# Changing an antibody Fv against a Pontibacter LuxR family regulator

A helical tryptophan was the most distinctive residue of the site studied here, with both antibody chains meeting around its broad indole ring. It belonged to the target, a LuxR family transcriptional regulator from Pontibacter. The rest of the site combined small and aromatic helical residues, scattered charges and loops with accessible backbone.

Target sequence: MTFFMKANLQILSWRECSMIAYLADGYTNKQIGEKFNLSEDDVQEYLQKMMKKKGFNHSYQLISWAYLDGVLK

Starting Fv: VH: QVQLVQSGAEVKKPGASVKVSCKASGYTFTDYFISWVRQAPGQGIEWMGWILPRRGNTNYAQKVQGRVTMTTDRSTSTAYMDLRSLRSDDTAVYYCARDEYDSGPGGSGSLPLGVWGQGTTVTVSS VL: DVVMTQSPLSLPVTLGQPASISCRSSQSLVDDDGYNLLNWFQQRPGQSPRRLIYKASTRASGVPDRFSGSGSGTDFTLKISRVEAEDVGFYYCMQGLWLPLTFGGGTKVEIK

Backbone model:
């Protein structure tokens, strides 16, 4: 991974980090939505945007990345 | 009502460790992040990290990464912050804080650092 | 990390007069929905901080209407329309968009 990609992946919003933590903790999109006053569909859209930013096709890649990059421990 | 009650003041020598507790009540402990922040004399407020108690996932601020461990005990609804290898510039008041909920529009219902503990003074001196 | 710069550092105010505190961030605080995720906290002497303002201009529950927030992008202002004795203490801006959460250096408000 280039330093450019690493720098880009280290700039995370509070919402992004907390949504990933909830997702890794087994919360459903509906439950995550209740935390952020978002519909289930809105949560799915935000997760899809995060996956697209990182070049991922599935939320499991997002969670795996979070632990490998040190966003979650 | 939501309440966070912290352990008492600590005096430590450089190189020691300190573990501050934060007992939560009035809500479902596993459902909300607990953040730790500190406020040094004459300095601003510094966010140190958060923990989601259900599985214990954490995010640590880079400045304290490697020296901090945040844990929880779900049976007592208590969060802990353990700071190791203390230096004089770790002297501060340490706070735990839980998110609060804003039901307003726009998808920002969870607001970080909503409910604060009373603070725990940690003094590191030789 | 996003740097938050407050001014002034010290603000002596006459009772009943207005006060104004400035906060500038090193990065835009506009989220994907167009909201400015800028908070103002008040810390009275010997107390924990409490939220006054969130989303740059929304008053938190129980906060008197003499407190108002404004601004967008990187420049924000907290105003107290008429300072009261109970308003003595420190005021901090905090950005809530990016991790790590970061605070301004604080402004001490005192009655002169």
């Amino acid at each position: 991974m280039t330093f450019f990609m690493k720098a880009n992946l280290q700039i995370l919003s509070w919402r992004e980090c907390s949504m990933i933590a909830y997702l890794a903790d087994g919360y459903t999109n509906k439950q995550i939505g209740e935390k952020f006053n978002l519909s289930e569909d809105d949560v799915q859209e935000y997760l899809q945007k995060m996956m697209k930013k990182k070049g991922f096709n599935h939320s499991y890649q997002l969670i795996s990345w979070a632990y490998l990059d040190g966003v979650l421990k | 009502q939501v309440q966070l009650v912290q352990s008492g003041a600590e005096v430590k020598k450089p190189g020691a460790s300190v573990k501050v507790s934060c007992k939560a009540s009035g809500y479902t402990f596993t459902d909300y992040f607990i953040s730790w922040v500190r406020q040094a004399p004459g300095q601003g407020i510094e966010w140190m990290g958060w923990i989601l108690p259900r599985r214990g996932n954490t995010n640590y601020a880079q400045k304290v990464q490697g020296r901090v461990t945040m844990t929880t005990d779900r049976s007592t609804s208590t969060a802990y912050m353990d700071l190791r290898s203390l230096r004089s510039d770790d002297t501060a008041v340490y706070y735990c804080a839980r998110d609060e909920y804003d039901s307003g529009p726009g998808g920002s219902g969870s607001l970080p650092l909503g409910v604060w503990g009373q603070g725990t003074t940690v003094t590191v001196s030789s | 990390d996003v740097v938050m710069t407050q001014s002034p550092l010290s603000l002596p105010v006459t009772l009943g007069q207005p006060a104004s505190i400035s906060c500038r961030s090193s990065q835009s605080l506009v989220d994907d929905d167009g909201y400015n995720l800028l908070n103002w906290f008040q810390q009275r002497p010997g107390q924990s901080p409490r939220r006054l303002i969130y989303k740059a201009s929304t008053r938190a529950s129980g906060v008197p209407d003499r407190f108002s927030g404004s601004g967008s992008g990187t420049d924000f202002t907290l105003k107290i329309s008429r300072v009261e004795a109970e308003d003595v203490g420190f005021y901090y801006c905090m950005q809530g968009l990016w991790l790590p959460l970061t605070f301004g250096g604080g402004t001490k408000v005192e009655i002169k």

Nothing was measured in a laboratory: the structures and the effect of every change were computed predictions. Numbering runs sequentially along each chain. Antibody residues carry the prefix VH or VL, and residues without a prefix belong to the target. Each round began from the best design so far, called the parent.

In the starting model, that tryptophan, W14, lay against VL L99, VL L101 and VH P112. CDR-H2 covered the helical surface around A21 and D25 and reached the target's last residue, K73. CDR-H1 and CDR-H3 met K35, while VL D33 formed a salt bridge with R15.

Round 1. VL L97->V, in CDR-L3, left predicted binding about the same. Leucine and valine both made a backbone-to-backbone hydrogen bond with W14. Such a bond uses no side-chain atoms, which probably explains why the shorter residue served equally well. The starting design remained the parent.

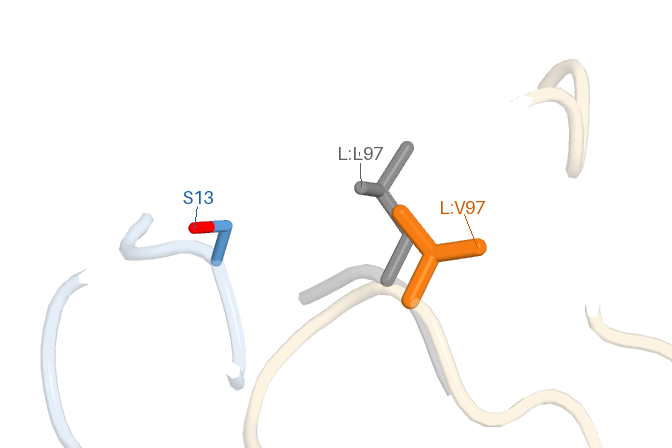
VL L97->V is shown beside target S13, with the old side chain in gray, the new one in orange and the target in blue. In every panel, a dashed line is a polar contact in that particular model; the discussion ignores those that don't recur across predictions.

Round 2. VH D102->L, in CDR-H3, came out level with the parent in the prediction. Neither residue made a lasting contact with the target. Exchanging a charge for a hydrocarbon is chemically drastic, but here there was apparently no partner to register the difference. The change was not kept.

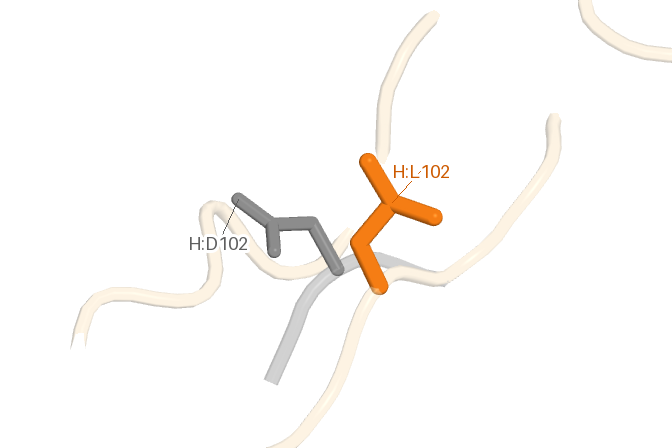
VH D102->L is shown with no target residue near enough to draw.

Round 3. With VH Y101->T, also in CDR-H3, expected affinity was essentially unchanged. The tyrosine had rested against K35 and hydrogen-bonded to the backbone of E34, whereas the much shorter threonine only grazed them. Those contacts seemed to contribute little in this parent, a reminder that a visible interaction need not be an important one. Tyrosine stayed.

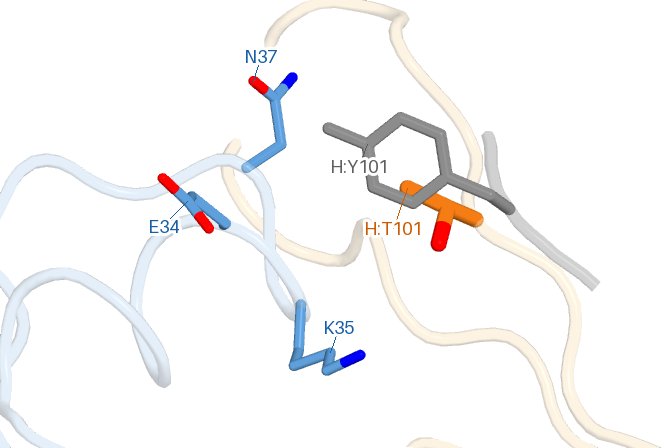
VH Y101->T is shown with target E34, K35 and N37.

Round 4. VH D31->F, in CDR-H1, was predicted to bind more tightly. The aspartate had used its backbone to hydrogen-bond with K35. With phenylalanine, the backbone bonded to Y22 instead, and the residue packed against Y27. Elsewhere, VH S110 settled against F36 and VH Y101 lost its packing on K35. An aromatic ring plausibly suited this tyrosine-bearing edge better than a carboxylate, which is costly to remove from water. This design became the parent.

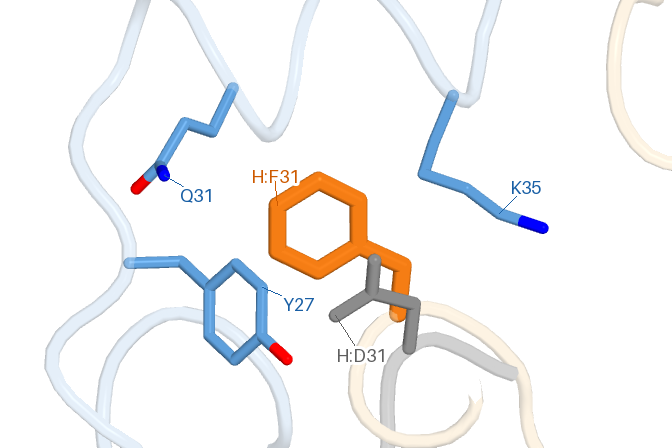
VH D31->F is shown with target Y27, Q31 and K35.

Round 5. VH T58->F + VH D102->T, in CDR-H2 and CDR-H3, came out behind in the prediction. VH T58 had paired its backbone with that of K73, but phenylalanine lost this bond and merely brushed V71 and L72. VH position 102 still had no stable contact. The lost backbone pairing was the likelier cause, although the two changes were not tested separately. Both were dropped.

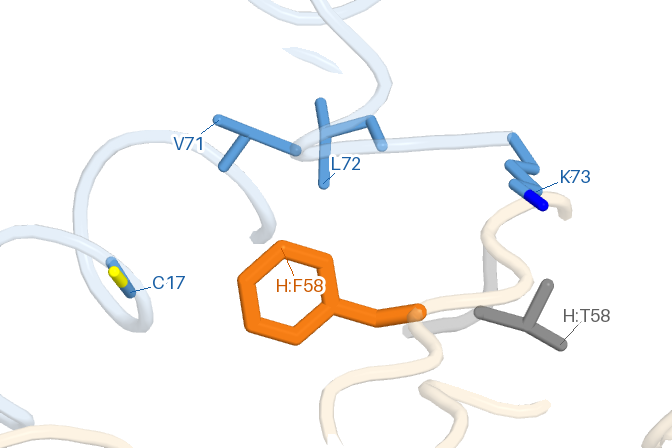
VH T58->F is shown with target C17, V71, L72 and K73.

Round 6. VL L99->Q, in CDR-L3, was expected to reduce affinity. The leucine had packed against W14 and C17 while its backbone bonded to that of L12. The glutamine variant could not be placed reliably, so its contacts were unknown. A polar amide may have been a poor substitute for hydrocarbon against this largely nonpolar patch. Leucine was retained.

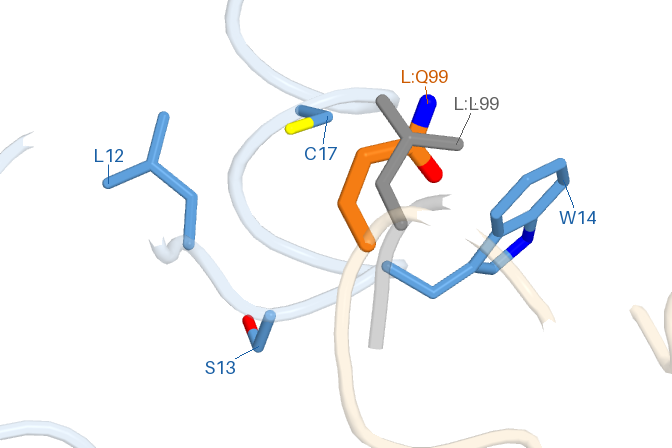
VL L99->Q is shown with target L12, S13, W14 and C17.

Round 7. VH F31->Y gave a design predicted to bind more weakly. Tyrosine preserved the packing on Y27 and the backbone hydrogen bond to Y22, and it added a backbone bond to K35. These contacts did not explain the decline. The extra hydroxyl may have been awkward to accommodate, and the parent kept phenylalanine.

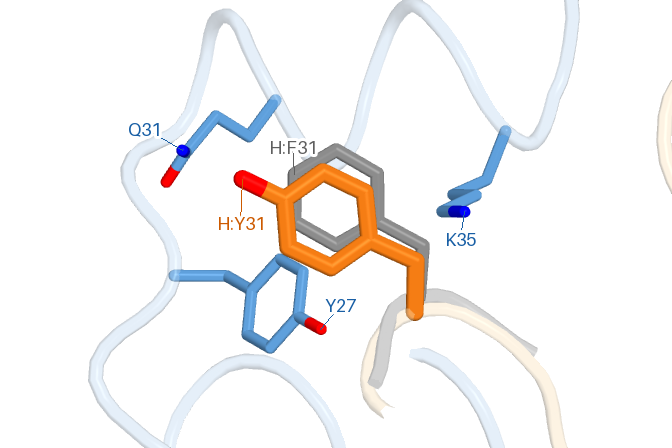
VH F31->Y is shown with target Y27, Q31 and K35.

Round 8. VH N57->H, in CDR-H2, was expected to enhance affinity. Asparagine had hydrogen-bonded to Y67. Histidine kept that bond, lay against A24 and D25, and bonded to the backbone of D25. Its neighbours also engaged further: VH R54 formed a salt bridge with D25, VH R55 bonded to the D25 backbone, and VH T58 gained a bond to the K73 backbone. The imidazole ring probably helped by offering a flat packing surface while preserving polar bonding. The change was carried forward.

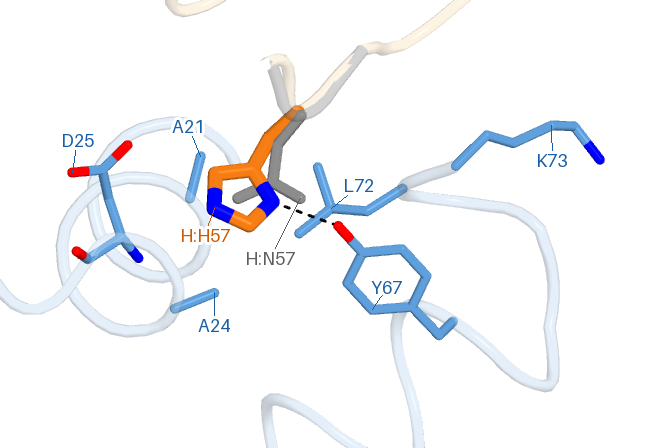
VH N57->H is shown with target A21, A24, D25, Y67, L72 and K73.

Round 9. The prediction put VH E100->I, in CDR-H3, behind the parent. Neither glutamate nor isoleucine held a steady contact with the target, so the interface offered no direct explanation. A branched, nonpolar residue might have altered the loop's preferred shape. The change was discarded.

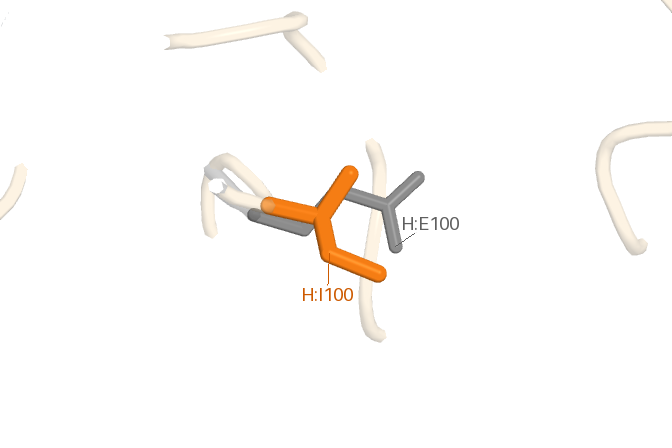
VH E100->I is shown with no target residue within drawing distance.

Round 10. VH P112->W, in CDR-H3, was expected to make a far weaker binder. Both residues packed against W14, so the large drop did not reflect a missing contact at this position. Proline is compact and restricts its backbone, and a bulky tryptophan could have loosened the loop or crowded the space around W14. Proline stayed in place.

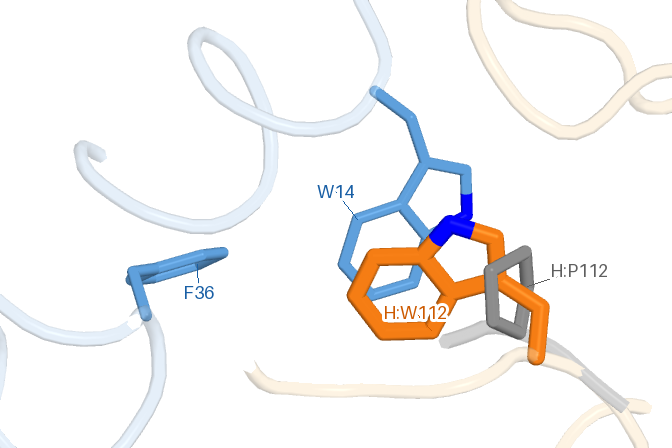
VH P112->W is shown with target W14 and F36.

Round 11. VH R55->Y, in CDR-H2, came out far behind in the prediction. Tyrosine still lay against D25 and bonded to it through its own backbone, but the arginine side chain's bond to the D25 backbone disappeared. So did the VH R54 salt bridge, a bond from VH T58 to K73 and one from VH G107 to N37. A flexible, positive side chain plausibly suited this acidic spot better than a neutral ring, though no single lost contact could be blamed. Arginine was kept.

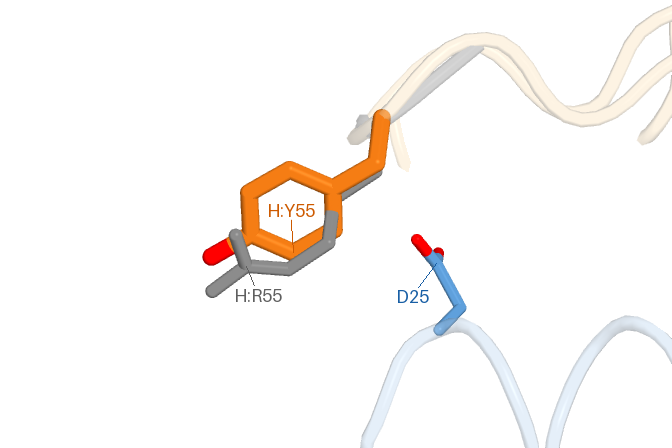
VH R55->Y is shown with target D25.

Round 12. With VL L99->H, the design was predicted to bind much more weakly. Histidine packed on W14 and C17 as leucine had, and even restored a backbone bond with L12 that the current parent lacked. However, VH W50 lost contact with C17, and VH R55 and VH H57 lost their bonds to the D25 backbone. Together with round 6, this suggested that the position favored an aliphatic side chain over a polar one. The parent was unchanged.

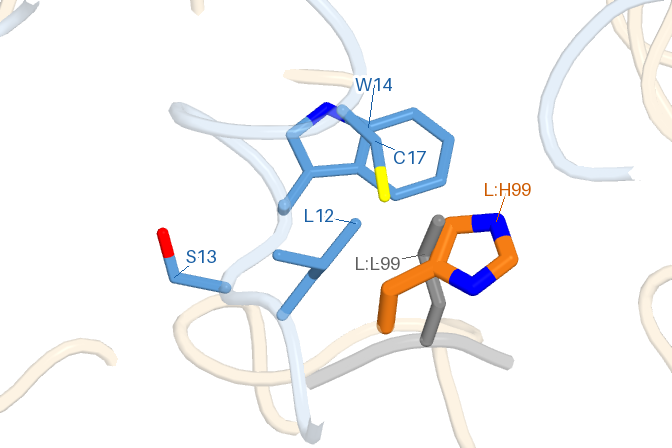
VL L99->H is shown with target L12, S13, W14 and C17.

Round 13. VH T58->E made no appreciable difference to predicted affinity. Glutamate gave up threonine's side-chain bond to K73 but preserved the backbone pairing with it. Phenylalanine had lost that pairing in round 5, so the backbone interaction appeared to be the part worth protecting. Threonine remained.

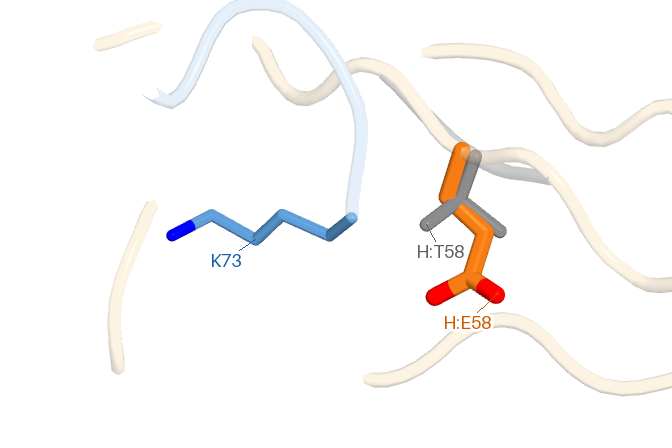
VH T58->E is shown with target K73.

Round 14. VL L101->M, in CDR-L3, was expected to be a weaker binder. Methionine rested against W14 just as leucine had, leaving no obvious cause among the contacts. Its longer, more flexible chain may have fitted less well beside the indole, even though both residues are hydrophobic. The change was set aside.

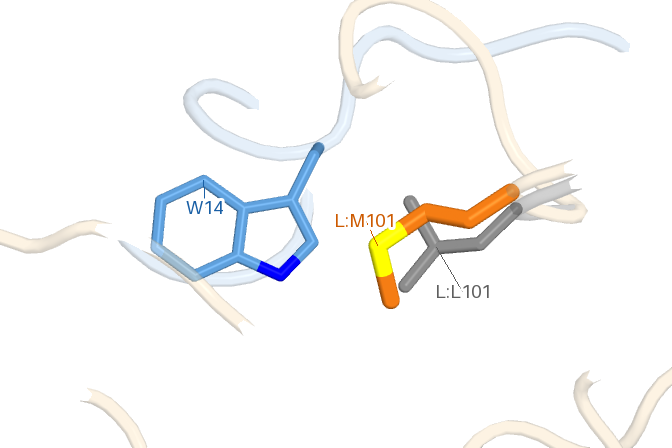
VL L101->M is shown with target W14.

Round 15. VH R54->G, in CDR-H2, came out ahead in the prediction. Arginine had packed against D25 and formed a salt bridge with it, while glycine hardly reached it. VH R55 also lost its bond to the D25 backbone, but VH H57 gained packing on A21 and a bond to the backbone of A24. Glycine's small size and backbone freedom may have let the loop seat better. The result also suggested that losing these same D25 bonds was not enough to explain round 11. This design became the parent.

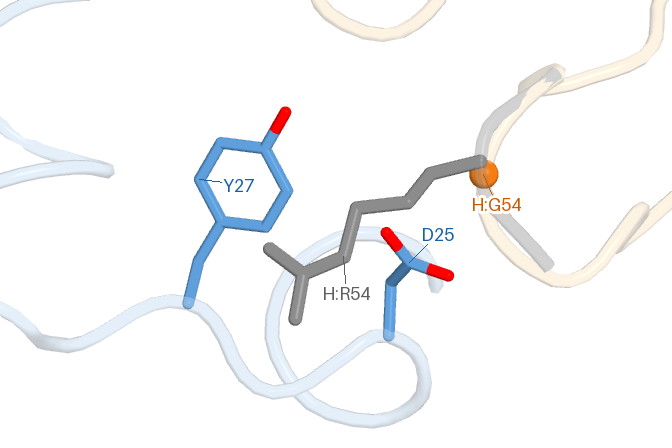
VH R54->G is shown with target D25 and Y27.

Round 16. VH E100->K + VL L101->S, in CDR-H3 and CDR-L3, was predicted to bind more tightly. Where glutamate had made no lasting contact, lysine reached the backbone of K35 and hydrogen-bonded to it. Serine replaced leucine's packing on W14 with a hydrogen bond, and VH F33 gained packing against that tryptophan. Lysine's long reach and serine's small polar tip each offered a plausible benefit, but neither was tested alone, so the credit belonged to the pair. Both were carried forward.

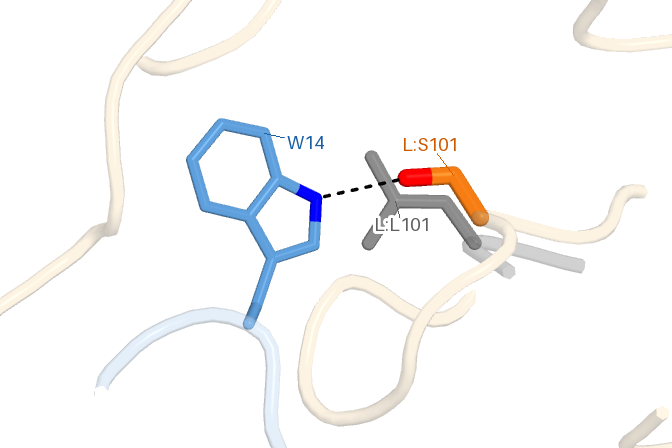
VL L101->S is shown with target W14.

Round 17. VH G54->I was expected to reduce affinity sharply. Glycine had only skimmed D25, and the isoleucine variant gave no dependable bound arrangement to examine. With glycine already preferred to arginine, the result was consistent with a loop position that disfavored bulk, perhaps especially branching close to the backbone. Glycine was retained.

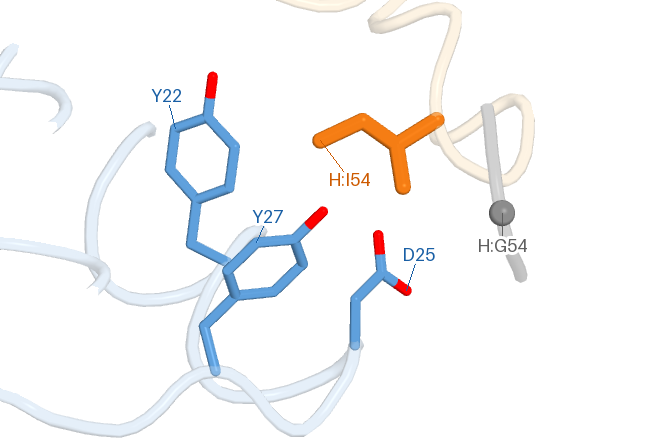
VH G54->I is shown with target Y22, D25 and Y27.

The best design overall came from round 16 and carried VH D31->F + VH R54->G + VH N57->H + VH E100->K + VL L101->S. It came out far ahead of the starting Fv in the prediction, and its interface was modelled with confidence.

Final Fv: VH: QVQLVQSGAEVKKPGASVKVSCKASGYTFTFYFISWVRQAPGQGIEWMGWILPGRGHTNYAQKVQGRVTMTTDRSTSTAYMDLRSLRSDDTAVYYCARDKYDSGPGGSGSLPLGVWGQGTTVTVSS VL: DVVMTQSPLSLPVTLGQPASISCRSSQSLVDDDGYNLLNWFQQRPGQSPRRLIYKASTRASGVPDRFSGSGSGTDFTLKISRVEAEDVGFYYCMQGLWLPSTFGGGTKVEIK

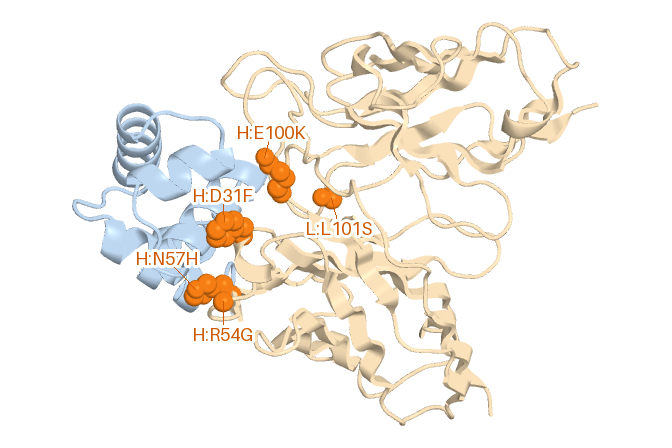
The whole final complex is shown with the target in pale blue, the Fv in pale orange and the side chains that differ from the start as orange spheres.

Against this target, the predictions favored a close fit around W14, with aliphatic leucine at VL 99 and compact proline at VH 112. They also favored a small hydrogen-bonding serine at VL 101 when it came with a lysine at VH 100 that could reach the K35 backbone. In the final model, VH F33, VH W50 and VH L52 covered the central helix, and VL D31 and VL D33 paired with R15, although none of these positions was varied.

Around A24, D25 and Y67, the predictions favored histidine at VH 57 for combined packing and hydrogen bonding, arginine at VH 55, and glycine at VH 54. Phenylalanine was preferred at VH 31, near Y22, Y27 and K35. At VH 58, threonine and glutamate served about equally, and both preserved the backbone pairing with K73.

The changes to avoid, by these predictions, were polar replacements at VL 99, methionine at VL 101, bulk at VH 54 or VH 112, isoleucine at VH 100, and tyrosine at VH 31 or VH 55. Several of these kept their local contacts and still fell behind, while a change that removed a salt bridge moved ahead. Predicted affinity therefore seemed to depend on how a side chain fitted its whole loop as well as on what it touched.